# Reshaping a minibinder against an IS110-family transposase

The target was a transposase of the IS116/IS110/IS902 family from Bacteroidota, possibly just one domain of the protein.

Target sequence: MKAQLIELKKRIALIDLQEKEIRGEIAILIKGDKTLVEKMKIVSSIPGIENLTAVTIIAETNGFELIKNKRQLVSYAGLDVREKTSGTSVKSKPRISKRGNRNLRKVMHFPALAAIRTDERFRDIFLRIVSRHGIKMKAIVAIQRKLLELTFILWKNNSYYNSEHEYQIIPFQEVSL

The starting binder was a 65-residue pair of helices: DDDDEYKEIMKEVDRMFDQVDDMLEAYRKNGDDSNYSKIKILAMMLKIYPKIKRLLKKQARKIKQ

Here is the predicted structure of the unmutated complex.
Amino acid sequence: MKAQLIELKKRIALIDLQEKEIRGEIAILIKGDKTLVEKMKIVSSIPGIENLTAVTIIAETNGFELIKNKRQLVSYAGLDVREKTSGTSVKSKPRISKRGNRNLRKVMHFPALAAIRTDERFRDIFLRIVSRHGIKMKAIVAIQRKLLELTFILWKNNSYYNSEHEYQIIPFQEVSL
Amino acid sequence: DDDDEYKEIMKEVDRMFDQVDDMLEAYRKNGDDSNYSKIKILAMMLKIYPKIKRLLKKQARKIKQ
Repeated sequence: MKAQLIELKKRIALIDLQEKEIRGEIAILIKGDKTLVEKMKIVSSIPGIENLTAVTIIAETNGFELIKNKRQLVSYAGLDVREKTSGTSVKSKPRISKRGNRNLRKVMHFPALAAIRTDERFRDIFLRIVSRHGIKMKAIVAIQRKLLELTFILWKNNSYYNSEHEYQIIPFQEVSL
Repeated sequence: DDDDEYKEIMKEVDRMFDQVDDMLEAYRKNGDDSNYSKIKILAMMLKIYPKIKRLLKKQARKIKQ
């Protein structure tokens, strides 16, 4: 009992140290790359996107090296909408494909919630979609797609987020069965 | 019993540490000069550590009861 508690506390302390070391190593890699420093600032300027989220997006996309357009990026994250056209099973509402980079898809959830909470523009979009469809998760996923598209747009344009700018984003679409 | 649960939790923790060790080895062996690949591995390790820490803290609270 007492020996077990000592072991648990030792392992927790080791993890805290290792987390600090890993965060430091990431910072060294970023600092050593002037382009990456600027790109981190650009991606992090988007409402709801914090430093670790920005790092994850950049790393999982390999700096968008093989991403040609916004549609491909959304599909790569598995956030594109797929329509089921076969009659072999009970028809269901259109859903995101969930194929592709699971790590990138998962990292977009909390940023979407934060953007809705802190930014009036994203909140208005969220409320509008919920008003039309009555499904909060559908609206959250739409915000995830918009945020991810913005990372690519701003990355390509080498520009910071401007709340007054009209960005070309894949529009929300209603999909019939 | 409590000792069996402790052992099962520590087995899970050890498995997760083994996963982290594999990632660290991949990081060290990355002869690719891509910083993105290195950062990806490190970021994945940072996602695992909080999960391990939660398990350990939960078990520590149970022992203190």

The site was mostly helical. The target's first helix presented a hydrophobic stripe of L5, L8, I12, I15, I22, I26 and L29, bordered by charges such as R11, E19 and E25, and the surface continued to A59, E60 and the following loop. The binder laid its second helix along this stripe. All structures and binding outcomes here were computed predictions, and none was measured in an assay.

## Candidate 1

Y49→M replaced a binder tyrosine that lay against the target's I15, Q18, E19 and I22 and hydrogen-bonded to Q18. Following this substitution, the binder was predicted to bind about as tightly as the starting design, which remained the running best. Methionine covered the same residues without the hydrogen bond, suggesting that filling the space mattered more than the polar contact.

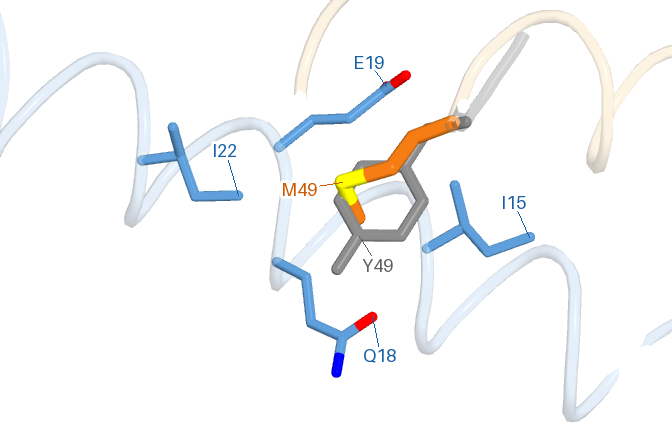
Y49→M beside target I15, Q18, E19 and I22, with the old side chain gray, the new one orange and target residues blue. Only one of the repeated predictions is pictured each time, with dashes for its possible hydrogen bonds; the text counts only contacts that most of the models share.

## Candidate 2

A43→I, K53→F and I63→W came together. Binder A43 had grazed the target's I26 and T56, K53 had touched I12 and I15 while forming salt bridges with D16 and E19, and I63 had rested on M1 and Q4. Put simply, the modelled binder stuck about as before, and the set was dropped. I43 reached target V55 and T56, and W63 covered Q4, L5 and L8, but F53 gave up the salt bridges. Gains and losses may have cancelled.

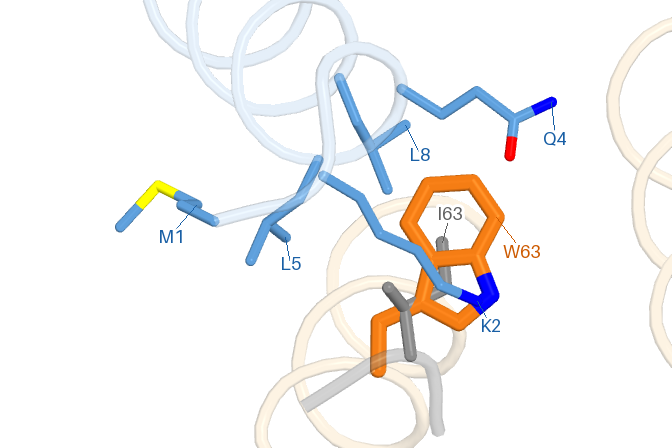
I63→W near target M1, Q4, L5 and L8.

## Candidate 3

This candidate combined S34→N, Y36→N and Y49→F. Binder S34 had only brushed target N62, whereas Y36 had nestled among L36, I58, N62 and G63, and Y49 had sat over I15 to I22. The short version: likely worse binding, so nothing was kept. F49 preserved the tyrosine's packing and N34 made no lasting contact, while N36 retained only a hydrogen bond to target N62. Losing the ring at 36 was the most plausible cost, though it was not tested alone.

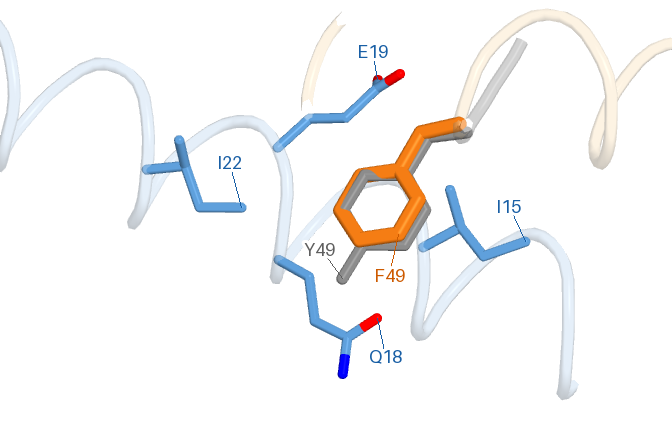
Y49→F beside target I15, Q18, E19 and I22.

## Candidate 4

Y49→F returned, now with M10→I and K38→R. Binder M10 had touched the target's L8 and R11, and K38 had leaned on L29. The predicted association was on par with the running best, which stood. I10 kept only target R11, R38 stayed on L29, and F49 again packed without the bond to Q18. Phenylalanine's acceptability here strengthened the suspicion of Y36→N in the previous candidate.

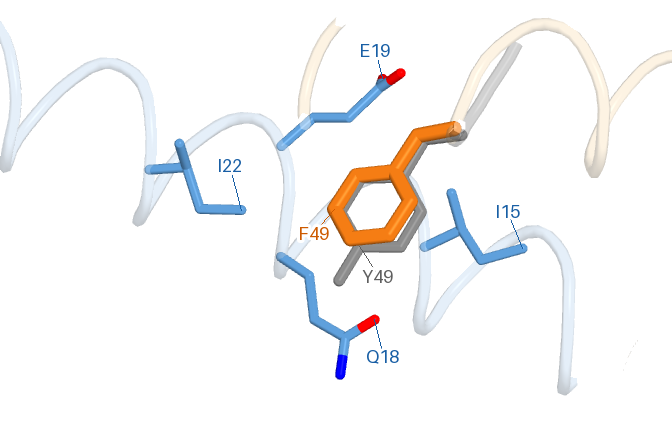
Y49→F among target I15, Q18, E19 and I22.

## Candidate 5

The substitutions were V13→Q, D14→L and S34→Q. Binder D14 had formed a salt bridge with target R11, while V13 and S34 had only skimmed R11 and N62, respectively. The target was expected to be bound about as well as by the running best, and these were set aside. L14 and Q34 found no stable partner, but Q13 hydrogen-bonded to target R11, perhaps compensating for the lost bridge.

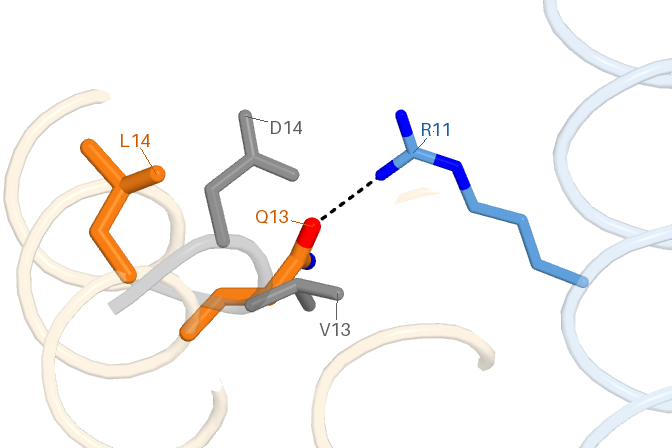
V13→Q and D14→L near target R11.

## Candidate 6

The binder was changed by D3→K alone, replacing an aspartate that hydrogen-bonded to target Q4. What followed for predicted binding was no net effect, and D3 stayed. Lysine made no persistent contact, so this bond at the binder's tip probably contributed little.

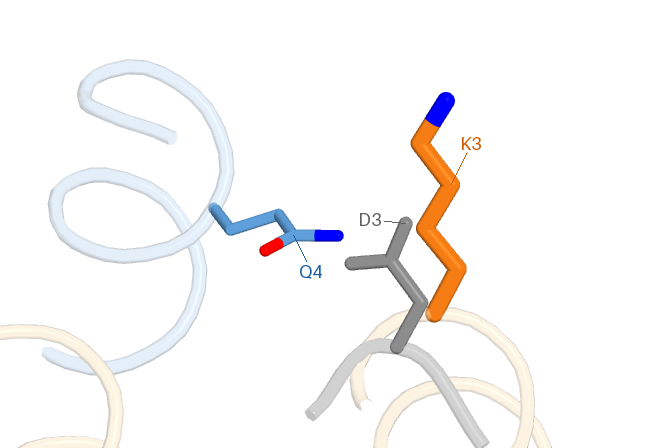
D3→K near target Q4.

## Candidate 7

K40→R exchanged a binder lysine that lay against target E60 and formed a salt bridge with it. Following this substitution, the binder was predicted to bind more tightly, and it became the running best. Arginine still lay against E60 but showed no steady salt bridge, so the immediate contacts did not explain the gain. Subsequent models placed it against target A59, hydrogen-bonded to the backbone, hinting that its broader tip fitted this spot better.

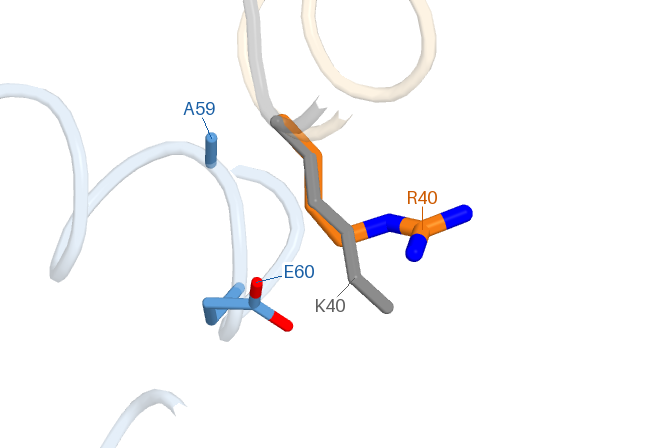
K40→R beside target A59 and E60.

## Candidate 8

A43→L, K47→R and K64→E were made together. Binder A43 had scarcely reached the target's I26, L52 and T56, K47 had no regular partner, and K64 had touched L5 while sitting near the like-charged K9. Put simply, these made the modelled binder stick more tightly, and all were carried forward.

L43 filled space against target I26 and T56. R47 formed a salt bridge with E60 and reached N103, and E64 turned the apparent repulsion from K9 into a salt bridge. Each was chemically sensible, but their shares could not be separated.

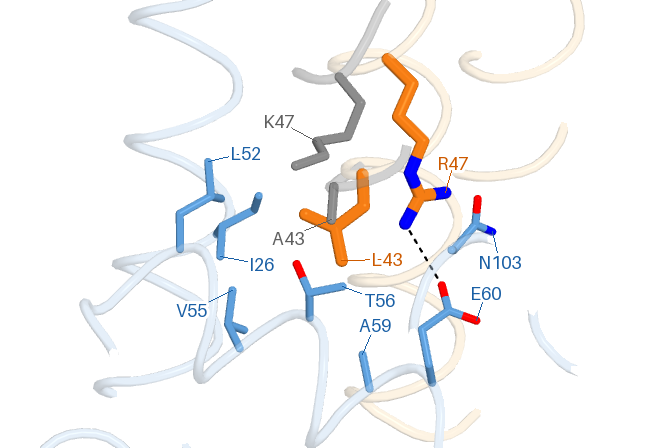
A43→L and K47→R near target I26, T56, E60 and N103.

## Candidate 9

Next came Y27→Q, P50→V and A60→M. Binder Y27 had packed and hydrogen-bonded with target E25, P50 had grazed E19, and A60 had touched L8. The short version: likely no change, leaving candidate 8 as the running best. M60 spread over target L5, L8 and K9, V50 stayed marginal, and Q27 lost E25. The binder's first helix also shed contacts, which may have offset the extra coverage.

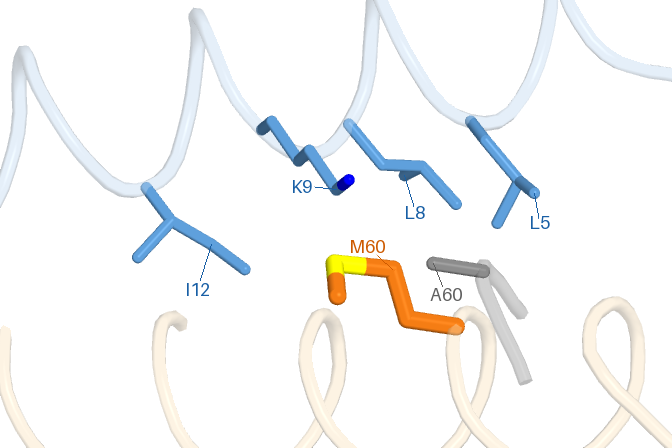
A60→M near target L5, L8, K9 and I12.

## Candidate 10

L46→W, R47→Y and Y49→V altered the middle of the interface. Binder L46 had sat among the target's E19, I22 and R23, R47 had engaged E60 and N103, and Y49 had spanned I15 to I22. The predicted association was disfavored relative to the running best, and the set was discarded. W46 additionally reached target L52, but Y47 traded the salt bridge for a hydrogen bond to T56, and the short V49 lost Q18 and I22. Crowding, lost charge pairing and thinner packing were all possible causes.

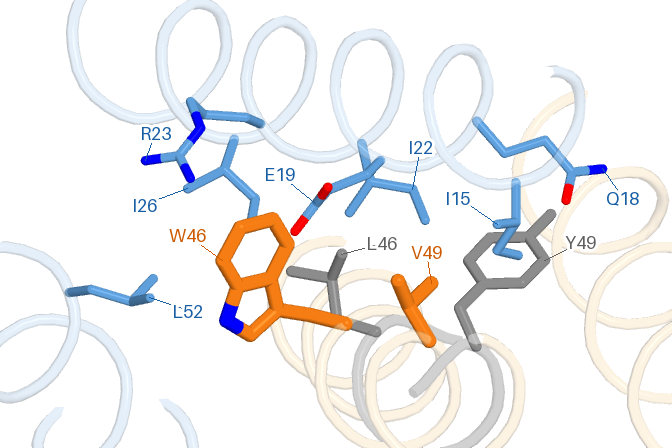
L46→W and Y49→V near target I15, E19, I22, R23 and L52.

## Candidate 11

This candidate carried Y27→R, L46→F and L56→R. Binder Y27 had contacted target E25, L46 had covered E19, I22 and R23, and L56 had lain across L8, R11 and I12. The target was expected to be bound worse than by the running best, so none was retained. R27 lost E25, and F46 exchanged E19 for L52. R56 left target L8 and put a positive charge beside R11, a likely liability, although a ring at 46 had now accompanied a setback twice.

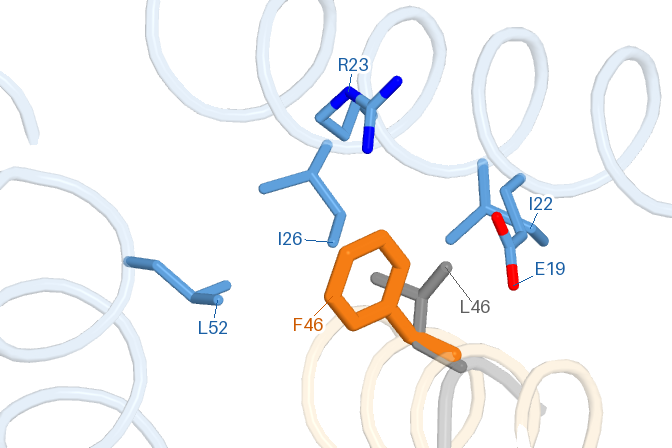
L46→F near target E19, I22, R23 and L52.

## Candidate 12

The binder was changed by Y6→H, L46→R and L56→K. Its Y6 had rested on target Q4 and L8, and the leucines had occupied the patches around I22 and I12. What followed for predicted binding was impairment, and the running best stood. H6 lost contact. R46 gained a salt bridge to target E19, but abandoned I22 and approached the positive R23. K56 packed well yet sat near R11. Like charges along a hydrophobic stripe offered a reasonable explanation, as did the loosened first helix of the binder.

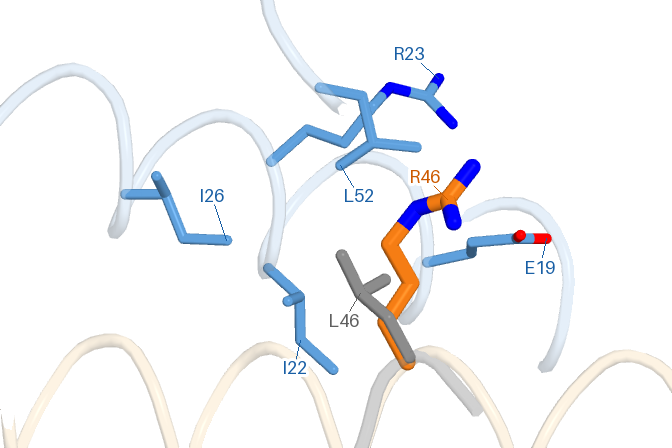
L46→R near target E19, I22, R23 and L52.

## Candidate 13

R40→M, I63→V and E64→K were combined. Binder R40 had engaged target A59 and E60, I63 had lightly touched the target's N-terminal end, and E64 had paired with K9. Following these substitutions, the binder was predicted to bind about as tightly as the running best, and they were not adopted. M40 kept the packing without the backbone bond, V63 settled against target M1, Q4 and L5, and K64 lost the salt bridge. Neither a positive charge at 40 nor a negative one at 64 appeared essential.

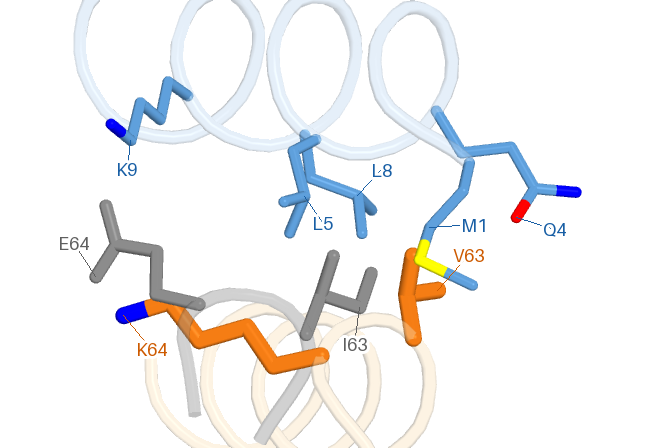
I63→V and E64→K near target M1, Q4, L5 and K9.

## Candidate 14

Here the substitutions were S34→Q, L42→Y and Q59→K. Binder S34 had brushed target N62, L42 had lain on I22, E25 and I26, and Q59 had touched L8. Put simply, the modelled binder stuck much as before, and the running best was unchanged. Q34 and K59 behaved like their predecessors. Y42 extended to target L29, but binder Y27 lost E25, possibly displaced by the new ring.

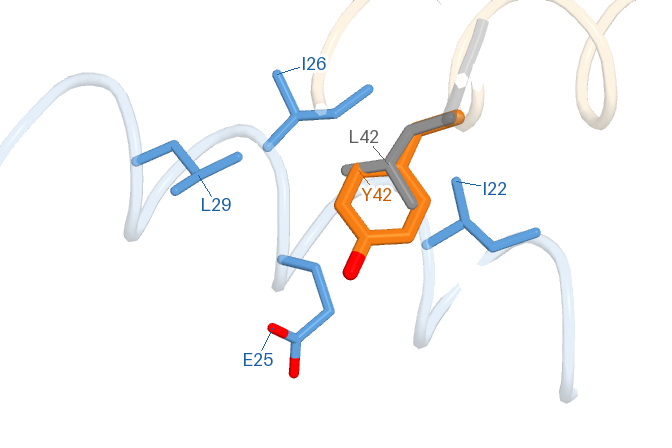
L42→Y beside target I22, E25, I26 and L29.

## Candidate 15

N35→V, R40→F and M45→I followed. Binder N35 had hydrogen-bonded to target D33, R40 had contacted A59 and E60, and M45 had touched I22. The short version: likely no change, so these were left behind. V35 replaced its polar contact with packing against target L29 and L36, F40 covered A59 and E60, and I45 stayed on I22. As with methionine, covering the surface at 40 seemed sufficient.

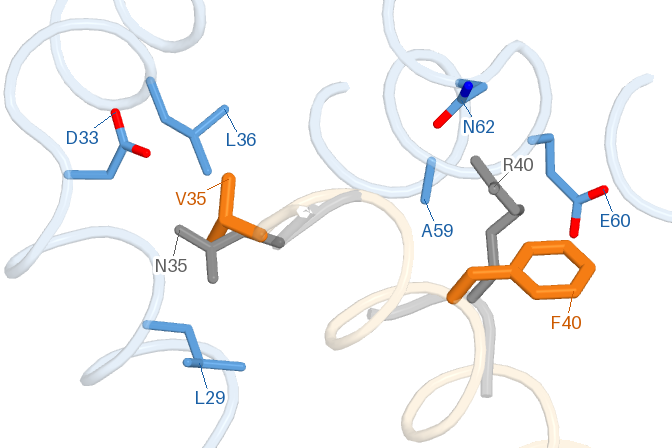
R40→F and N35→V near target L29, D33, L36, A59 and E60.

## Candidate 16

This candidate introduced L46→I, I52→A and E64→Q. Binder L46 had contacted target E19, I22 and R23, I52 had touched I15, and E64 had bridged to K9. The predicted association was on par with the running best, which stayed in place. I46 kept only target I22, A52 hardly reached I15, and Q64 retained L5 without the bridge. A compact aliphatic residue on I22 was apparently enough at 46.

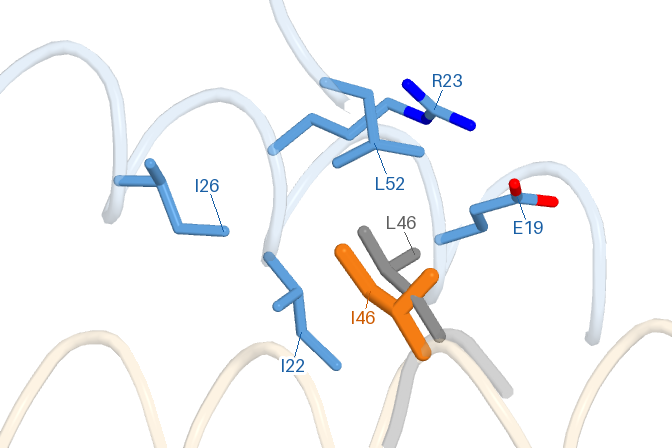
L46→I near target E19, I22 and R23.

## Candidate 17

M10→I, I52→T and L56→Y came together. Binder M10 had touched target L8 and R11, I52 had met I15, and L56 had covered L8, R11 and I12. The target was expected to be bound better than by the running best, and all were kept.

I10 retained only target R11, and T52 hardly reached I15. Y56 preserved the leucine's contacts, added I15 and hydrogen-bonded to R11. An uncharged ring can cover the hydrophobic stripe while offering arginine a partner, unlike the basic residues tried here. That made L56→Y the likeliest contributor, although it was never isolated.

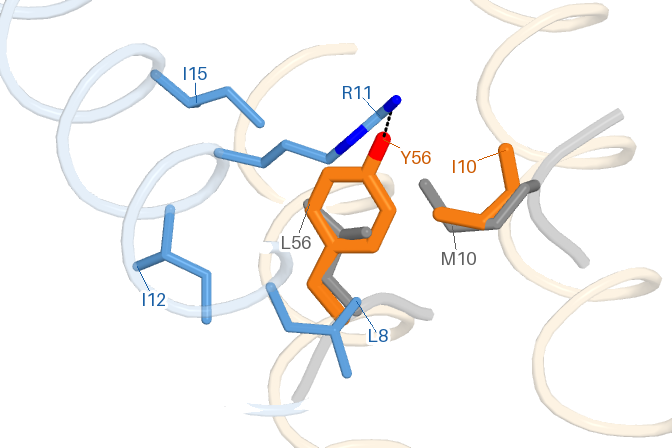
L56→Y and M10→I near target L8, R11, I12 and I15.

## What the predictions favored

Candidate 17 was the best overall, with a confidently modelled interface and far better predicted binding than the start. It carried M10→I, K40→R, A43→L, K47→R, I52→T, L56→Y and K64→E.

Final sequence: DDDDEYKEIIKEVDRMFDQVDDMLEAYRKNGDDSNYSKIRILLMMLRIYPKTKRLYKKQARKIEQ

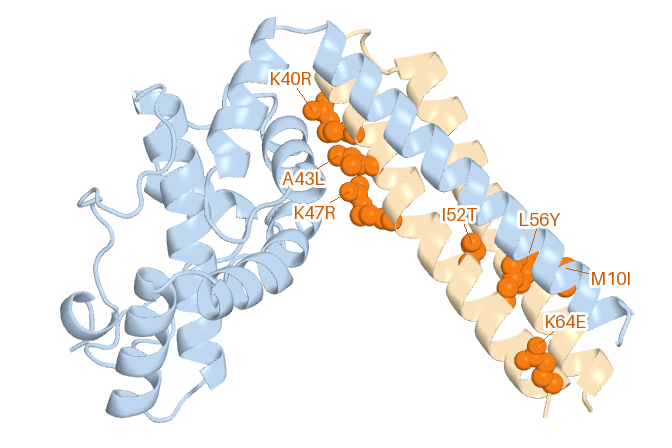
The final complex, with the target pale blue, the binder pale orange and side chains that differ from the start as orange spheres.

The predictions favored continuous coverage of the target's hydrophobic stripe by the binder's second helix. That meant tyrosine at binder position 56 over target L8 to I15, a long or aromatic side chain at 49, and a compact aliphatic one at 46 against target I22. Leucines at 42 and 43 continued the coverage onto target I26, and the ring at 36 appeared to secure the far end.

Along the borders, they favored arginines at binder 40 and 47 beside target E60, though bulky nonpolar residues were tolerated at 40. Binder K53 paired with target D16 and E19, and E64 with K9, but both pairings seemed replaceable, as did the hydrogen bonds from binder positions 3, 27 and 49.

The features to avoid, each seen only in combination, were positive charges at binder 46 or 56 beside the target's arginines, large rings at 46, loss of the charge at 47, and small side chains at 36 or 49.